# Side-chain requirements of a nanobody against a TrkA-C domain

A protein surface that mixes greasy and charged groups poses a chemical problem: a binder must cover the hydrocarbon while leaving nearby polar atoms with partners or access to water. The site examined here, on a TrkA-C domain-containing protein from Prevotellaceae, was such a surface, built from helices and adjoining loops. All structures and binding effects were computed, and none was measured.

Target sequence: MSSSWFIVLGEMSVLFICLYWYLQHNHERKFAVVIEHDSIEGLTLGKVEELISRRFVVREIRLADSSNCIVHPDDDTVLHHGDHLLIQARPHEIEPIIAFLGQRENTTK

Starting nanobody (VHH): QVQLQESGGGLVQAGGSLRLSCAASGSSSIRELWTWYRQAPGKQREWVATMASDGDTRYASSVEGRFTLSRDNAKNTVYLQMNSLKPEDTAVYYCNLYWDNTFYWGQGTQVTVSS

Structure prediction before any mutation:
């Protein structure tokens, strides 16, 4: 086995490490937000997505006034105070989304 | 940076009317959410009304039918027309704008409704 093979393997390992760190930093996360701002009451999902102007997906909505859950809600879905949204977004997008929609407080209160 | 200028508050008799104005500088007319809140002394801030840039409006049940939001795009100004005012409407009214991922607040304008 020539010394050039060890150099190639070393370079491949660095590329895999860089790719791993890149994927970890850009990996989309799922998180829940409770709609707590009354100003959002009655807006459609499509309007909220337009207003935030960030890249995210609402996976599910758990309705505040029932045990019903809307999976893959469409843009015409109306949002209400107390709805729980399951959102998928990259880590750096999470704080702006929470700031607009409401509080991410899974509290024991 | 966006700045909000509120005006139109004052003293009025019950059953009277006032029109509040909120003028914005530095924002565009797209992807905006305009909200009025009010806060009476010793009480929590209360949502009053919201309008999106497409003109879709929503009102708190306590003011629906009496208050009307409107917009003048040429002046970049939102108006809150308050009719049939009650002493319970007495508060400091705050204009709020969400635009470009940022919330902007006005200084507030006092509305006082005498019985």
């Amino acid at each position: 086995m020539s010394s050039s093979w060890f150099i190639v393997l070393g370079e491949m390992s660095v590329l895999f490490i860089c790719l791993y760190w890149y994927l970890q930093h850009n990996h989309e996360r799922k998180f829940a937000v409770v709609i707590e701002h009354d100003s959002i009451e009655g807006l459609t999902l499509g309007k909220v997505e337009e207003l935030i102007s960030r890249r995210f997906v609402v996976r599910e909505i758990r309705l505040a006034d029932s045990s019903n859950c809307i999976v893959h809600p469409d843009d015409d879905t109306v949002l209400h105070h107390g709805d729980h949204l399951l959102i998928q977004a990259r880590p750096h997008e999470i704080e702006p989304i929470i700031a607009f929609l409401g509080q991410r407080e899974n509290t024991t209160k | 940076q966006v700045q909000l200028q509120e005006s139109g508050g004052g003293l009025v008799q019950a059953g009277g009317s006032l029109r509040l104005s909120c003028a914005a500088s530095g924002s565009s007319s797209i992807r905006e959410l305009w909200t009025w809140y009010r806060q009476a002394p010793g009480k929590q801030r209360e949502w009053v009304a919201t309008m999106a840039s497409d003109g879709d409006t929503r009102y708190a049940s306590s003011v629906e039918g009496r208050f009307t939001l409107s917009r003048d795009n040429a002046k970049n100004t939102v108006y809150l027309q308050m009719n049939s005012l009650k002493p319970e409407d007495t508060a400091v009214y705050y204009c709020n704008l969400y635009w470009d991922n940022t919330f902007y607040w006005g200084q507030g304008t006092q509305v006082t409704v005498s019985s």

Residues are numbered sequentially along each chain, without an antibody numbering scheme. They belong to the nanobody unless labelled as the target's.

In the starting model, L33 of CDR1 and Y98 and F103 of CDR3 covered a hydrophobic patch formed by target L43, L51 and F100. T35 and framework W47 lay against target S39 and D38, respectively, while D54 and R58 of CDR2 made polar contacts. Each candidate was built from the running best, initially the starting nanobody.

## F103P

F103 in CDR3, which rested against target F100, was replaced with proline. The predicted binding outcome, compared with the running best, was a large loss. No reliable pose emerged. Proline removes both the aromatic ring and the backbone NH, so packing or loop shape could have suffered.

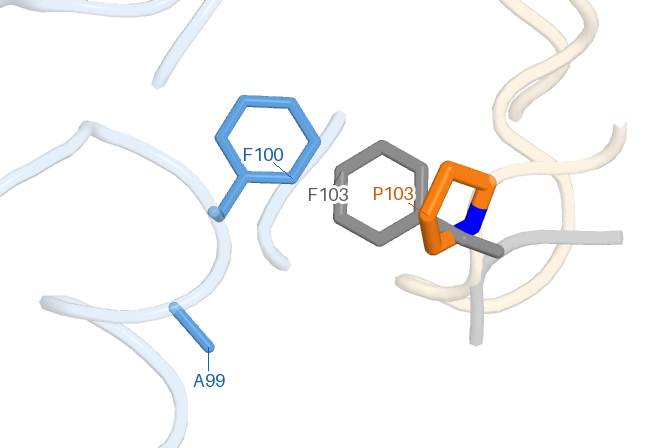
F103P near target A99 and F100, with the old side chain in gray, the new one in orange and target residues in blue. Throughout, dashed lines are the polar contacts of just the one model drawn; the description keeps to bonds found in a majority of the models.

## L33Y

Tyrosine replaced L33, the CDR1 residue nestled among target L43, L51 and F100. The model indicated a much weaker interface, and the complex could not be placed with confidence. A longer, rigid side chain with a polar tip probably did not fit this hydrophobic space.

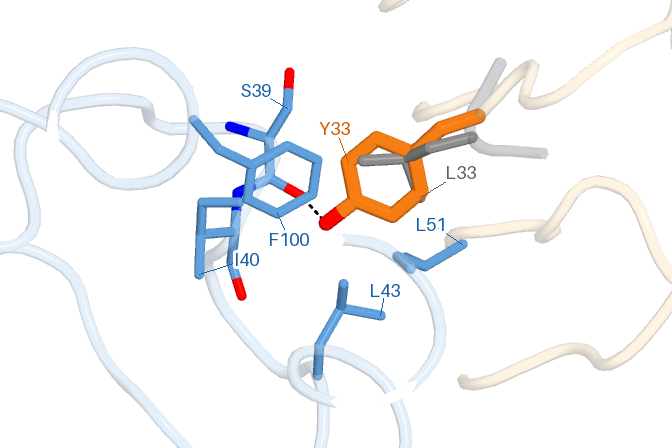
L33Y with target L43, L51 and F100.

## F103I

Isoleucine was substituted for the CDR3 ring that met target F100. Relative to the running best, this sharply reduced predicted binding and left the pose uncertain. Hydrophobicity alone seemed insufficient, perhaps because a branched side chain lacks the reach and flat face of a ring.

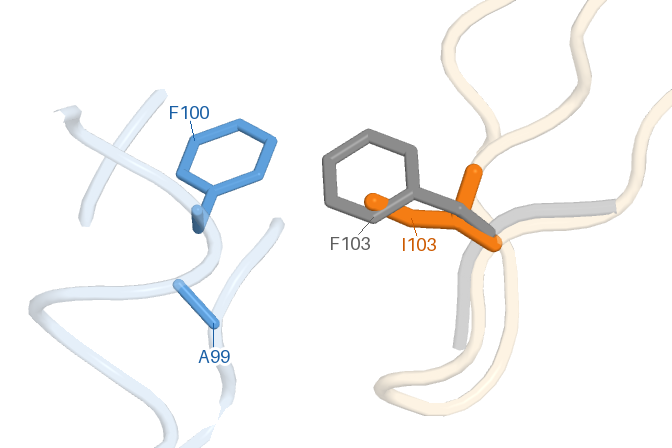
F103I overlaid on the earlier pose, beside target A99 and F100.

## E32T and D54W

E32 in CDR1 only grazed target L51, whereas D54 in CDR2 formed a salt bridge with target K47. Against the running best, the double mutant was predicted to win on binding, and both mutations were carried forward.

T32 remained peripheral, while W54 lay across target L43, K47 and L51. Elsewhere, R58 settled against target E41, and N101 gained a hydrogen bond to target R54 and contact with target P96. Burying more nonpolar surface may have outweighed the lost salt bridge, although neither mutation was tested alone.

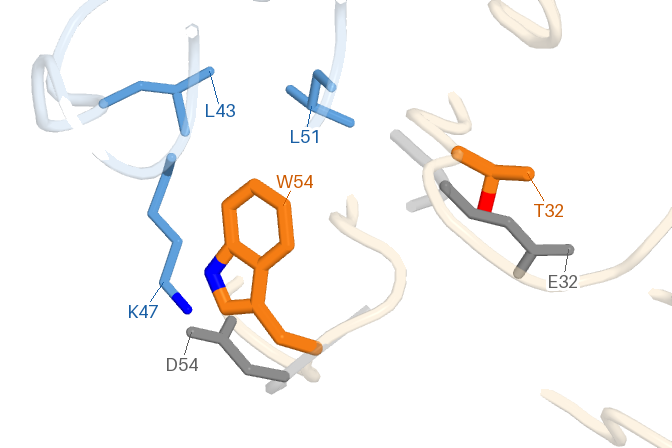
D54W and E32T with target L43, K47 and L51.

## R58T, Y98F and F103T

R58 now hydrogen-bonded to the backbone of target D38 and E41. It was mutated together with Y98, which covered target L51 and F100, and F103, which also met target F100. The computed outcome was a large loss, with no dependable pose. The candidate gave up a long hydrogen-bond donor, a hydroxyl and a ring at once, so the cause could not be assigned.

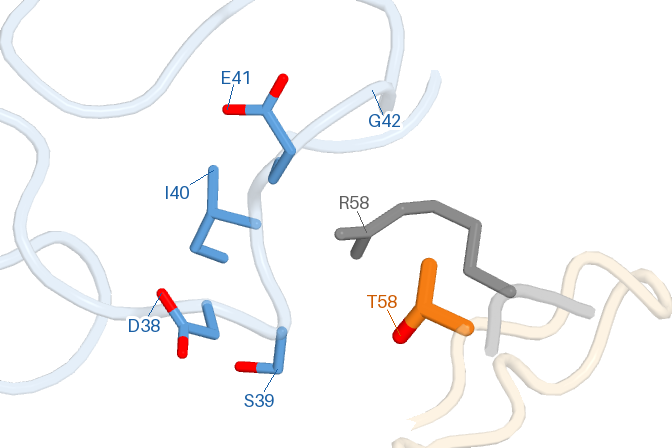
R58T beside target D38, E41 and G42.

## D56W

D56 in CDR2, which had no consistent target contact, became tryptophan. In the model this severely weakened the interface, and no convincing complex formed. Lost contacts could not explain the result, though a second bulky ring close to W54 may have crowded the loop.

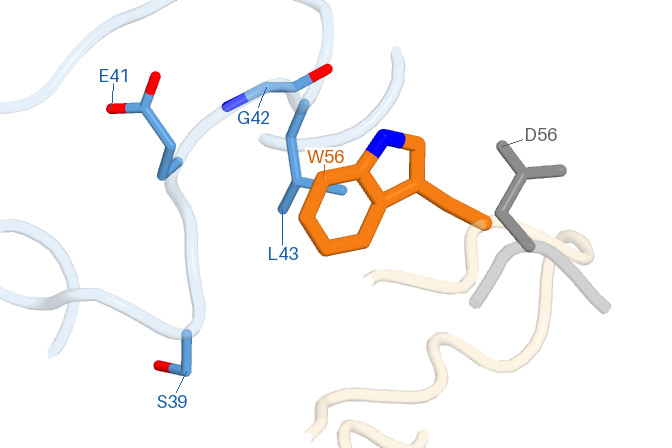
D56W overlaid on the earlier pose, near target E41, G42 and L43.

## F103V

Valine took the place of F103, the CDR3 neighbor of target F100. The variant reduced predicted binding relative to the running best. V103 made no lasting contact, and N101 lost its hold on target R54 and P96. The ring therefore appeared to support neighboring CDR3 contacts as well as its own.

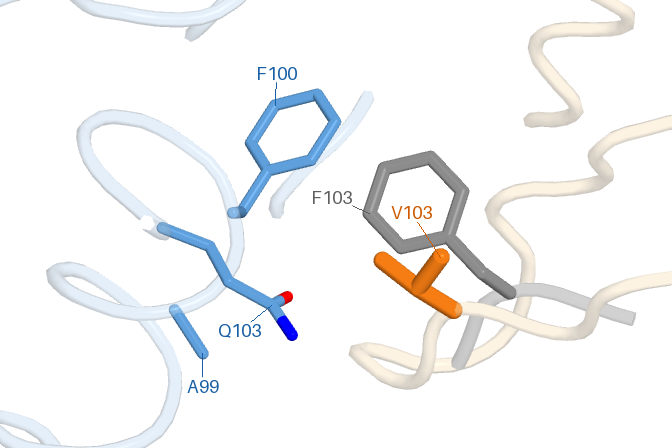
F103V with target A99, F100 and Q103.

## R58N

Asparagine replaced R58, which bonded to the backbone of target D38 and E41 and leaned on the latter residue. Against the running best, this was expected to lose heavily on binding, and the pose was unresolved. Asparagine can donate hydrogen bonds, but probably lacked the length and positive charge that suited this acidic stretch.

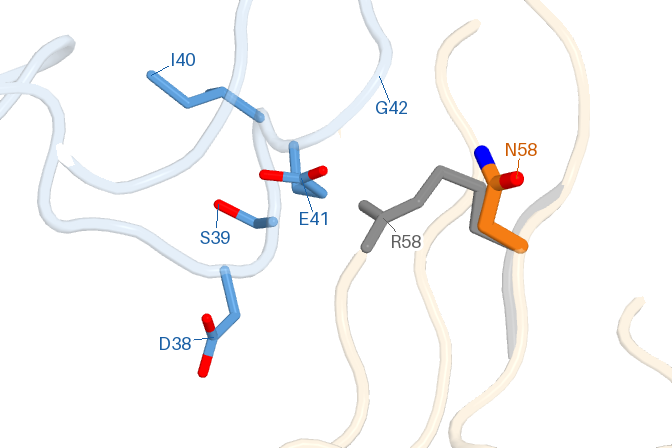
R58N overlaid on the earlier pose, near target D38, E41 and G42.

## T50H

T50 in CDR2, which only brushed target S39, was changed to histidine. The predicted outcome was a large loss, without a credible pose. So light a contact explained little, but a rigid imidazole may have been hard to accommodate there.

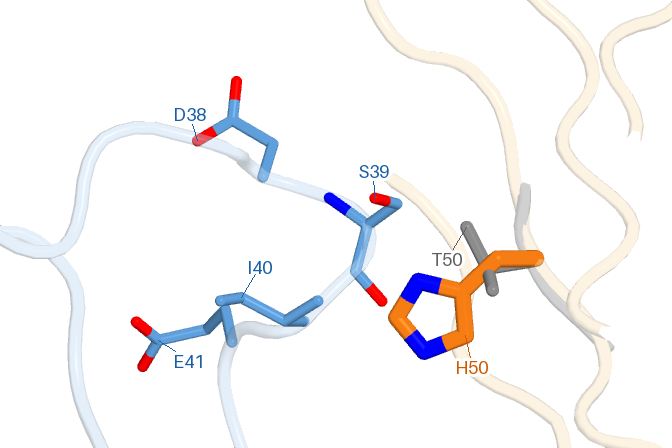
T50H overlaid on the earlier pose, beside target D38, S39 and E41.

## Y98E, N101S and F103I

This candidate altered three CDR3 residues. Y98 covered target L51 and F100, and F103 shared the latter. N101 hydrogen-bonded to target R54 and the backbone of target I52, and touched target P96.

The modelled interface was greatly weakened, and no pose could be trusted. F103I had already been damaging alone, and a carboxylate against the hydrophobic patch may have added to the cost.

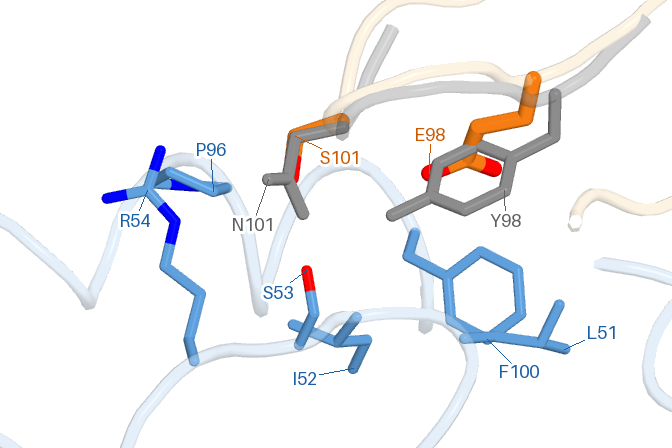
Y98E and N101S overlaid on the earlier pose, with target L51, I52, R54, P96 and F100.

## N101S

Serine alone was introduced at N101, which engaged target I52, R54 and P96. This did essentially nothing to predicted binding, and the running best was retained. S101 kept the hydrogen bond to target R54 but dropped the other contacts, suggesting that a smaller polar residue sufficed.

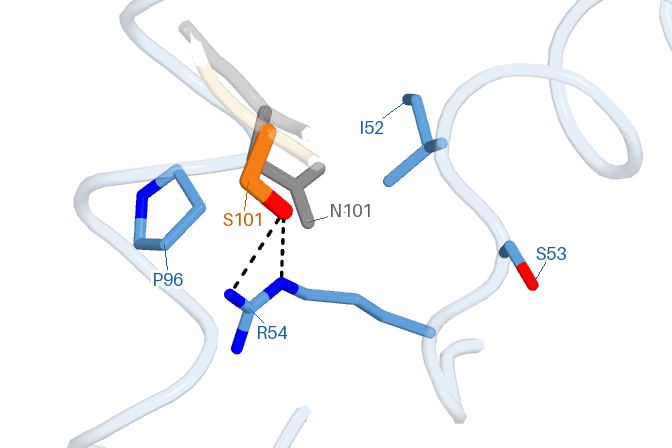
N101S among target I52, S53, R54 and P96.

## Y98F

The hydroxyl was removed from Y98, the CDR3 ring over target L51 and F100. Against the running best, the candidate was predicted to lose on binding. F98 touched the same residues, but N101 no longer reached target R54 or P96. The polar group may have helped position the loop, although no hydrogen bond from it to the target had been identified.

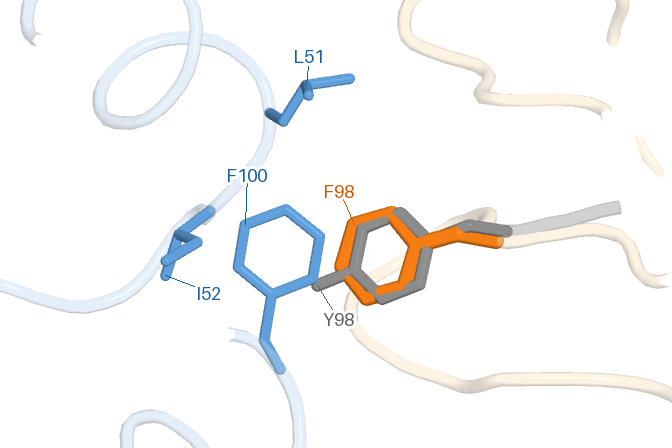
Y98F with target L51, I52 and F100.

## W54D, D56W and F103Y

In CDR2, W54, which spanned target L43, K47 and L51, reverted to aspartate, and the unengaged D56 became tryptophan. In CDR3, F103, which adjoined target F100, gained a hydroxyl. The computed binding outcome was a gain, and this candidate became the running best.

D54 restored the salt bridge to target K47, and W56 lay against target G42 and L43. Y103 kept its packing and added a hydrogen bond to the backbone of target F100. T50 also bonded to the backbone of target S39, while R58 lost its bond to that of target E41.

D56W had been strongly unfavorable alongside W54, so CDR2 may have had room for only one tryptophan near target L43. The accompanying F103Y prevented a clean test of that idea or any division of the credit.

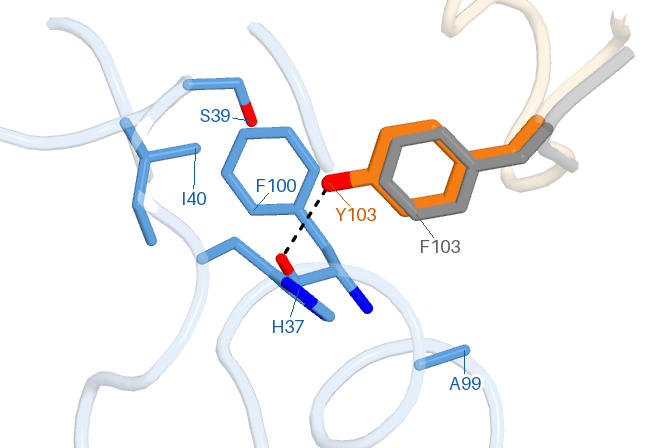
F103Y with target H37, S39, A99 and F100.

## T50R and R58N

Arginine replaced T50, now bonded to the backbone of target S39, and asparagine replaced R58, which rested on target E41. The model indicated a weaker interface.

R50 bonded to the backbone of target S39 and E41 and touched target L43, and framework Y37 engaged target D38 and S39. However, N58 made no stable contact, L33 lost target L43, and W56 lost target G42. The relocated arginine may have partly substituted for R58 while disturbing the packing nearby.

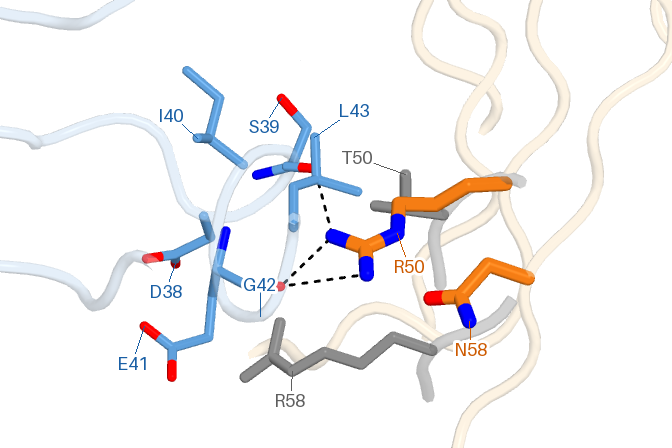
T50R and R58N along target D38 to L43.

## T35V, Y98E and Y103F

T35 in CDR1 met target S39, Y98 covered target L51 and F100, and Y103 bonded to the backbone of target F100. Mutating all three sharply reduced predicted binding and left no well-defined pose. Charge on the hydrophobic patch was again a plausible cause, but the hydroxyls lost at positions 35 and 103 could also have mattered.

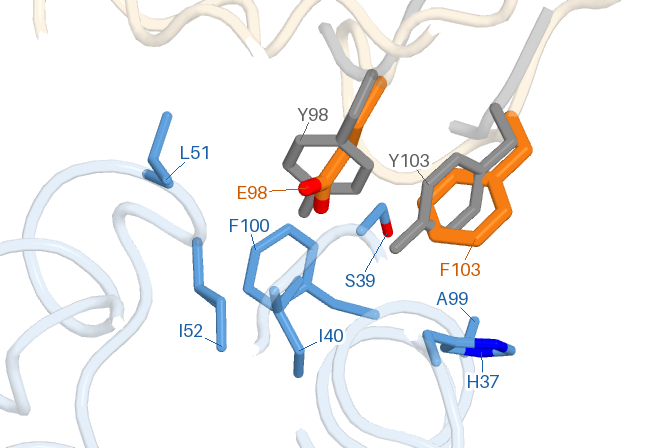
Y103F and Y98E overlaid on the earlier pose, near target L51, A99 and F100.

## T32D, R58L and Y98H

T32 skimmed target L51, R58 lay along target E41, and Y98 sat over target L51 and F100. Against the running best, their joint replacement was expected to lose by a wide margin, and the binding mode was uncertain. The candidate added negative charge, removed the arginine and put a smaller, more polar ring on the patch. Any of these could have contributed.

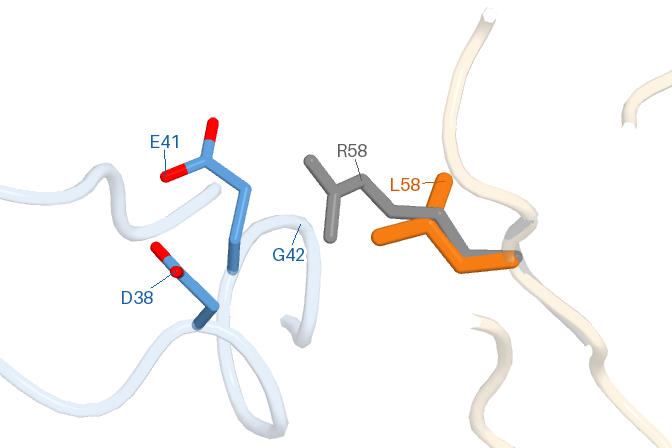
R58L overlaid on the earlier pose, beside target D38, E41 and G42.

## Y98W

Tryptophan replaced Y98, the CDR3 residue covering target L51 and F100. The predicted binding outcome was a gain over the running best, and the mutation was kept.

W98 retained both contacts, extended to target A99 and hydrogen-bonded to the backbone of target L51. N101 gained packing and a backbone hydrogen bond at target S53, and Y103 reached target A99. Indole offers a broad nonpolar face together with an NH donor, a combination that would also explain why tyrosine outperformed phenylalanine.

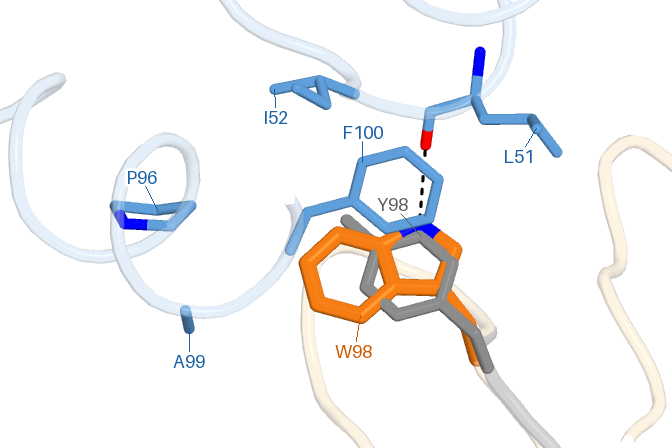
Y98W with target L51, I52, P96, A99 and F100.

## The final design and what the site favored

The best design overall carried E32T, D56W, Y98W and F103Y. It had a confidently modelled interface and was predicted to bind far better than the starting nanobody.

Final sequence: QVQLQESGGGLVQAGGSLRLSCAASGSSSIRTLWTWYRQAPGKQREWVATMASDGWTRYASSVEGRFTLSRDNAKNTVYLQMNSLKPEDTAVYYCNLWWDNTYYWGQGTQVTVSS

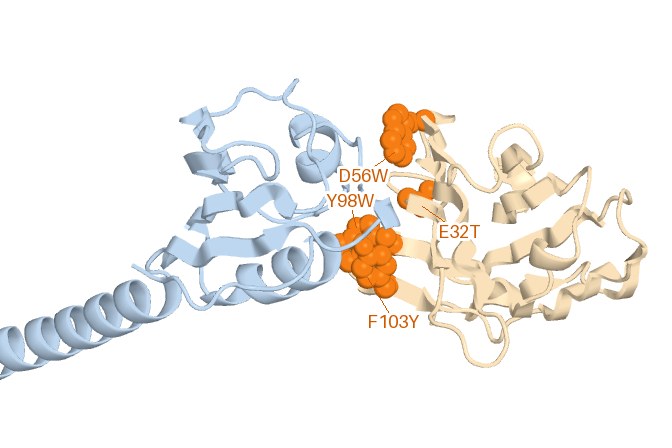
The final complex, with the target in pale blue, the nanobody in pale orange and side chains that differ from the start as orange spheres.

The predictions favored a hydrophobic core with hydrogen bonds to the target backbone around it. Over target L43, L51, A99 and F100, they preferred leucine to tyrosine at position 33 and aromatic rings at 98 and 103. Tryptophan did best at 98, and tyrosine at 103 belonged to an improved combination. Both paired their packing with a backbone hydrogen bond.

Along target D38 to K47, the favored arrangement was a compact T50, a salt-bridging D54, a W56 against the target loop and a long, cationic R58. T35 and W47 supported this edge, although neither was varied alone. Position 101 accepted asparagine or serine, and the contribution of T32 remained unknown.

The predictions argued against proline or branched aliphatic residues at 103, phenylalanine at 98, histidine at 50, shorter replacements for R58, and tryptophans at 54 and 56 together. Glutamate and histidine at 98 appeared only in unfavorable combinations, which made them suspect without establishing their individual effects.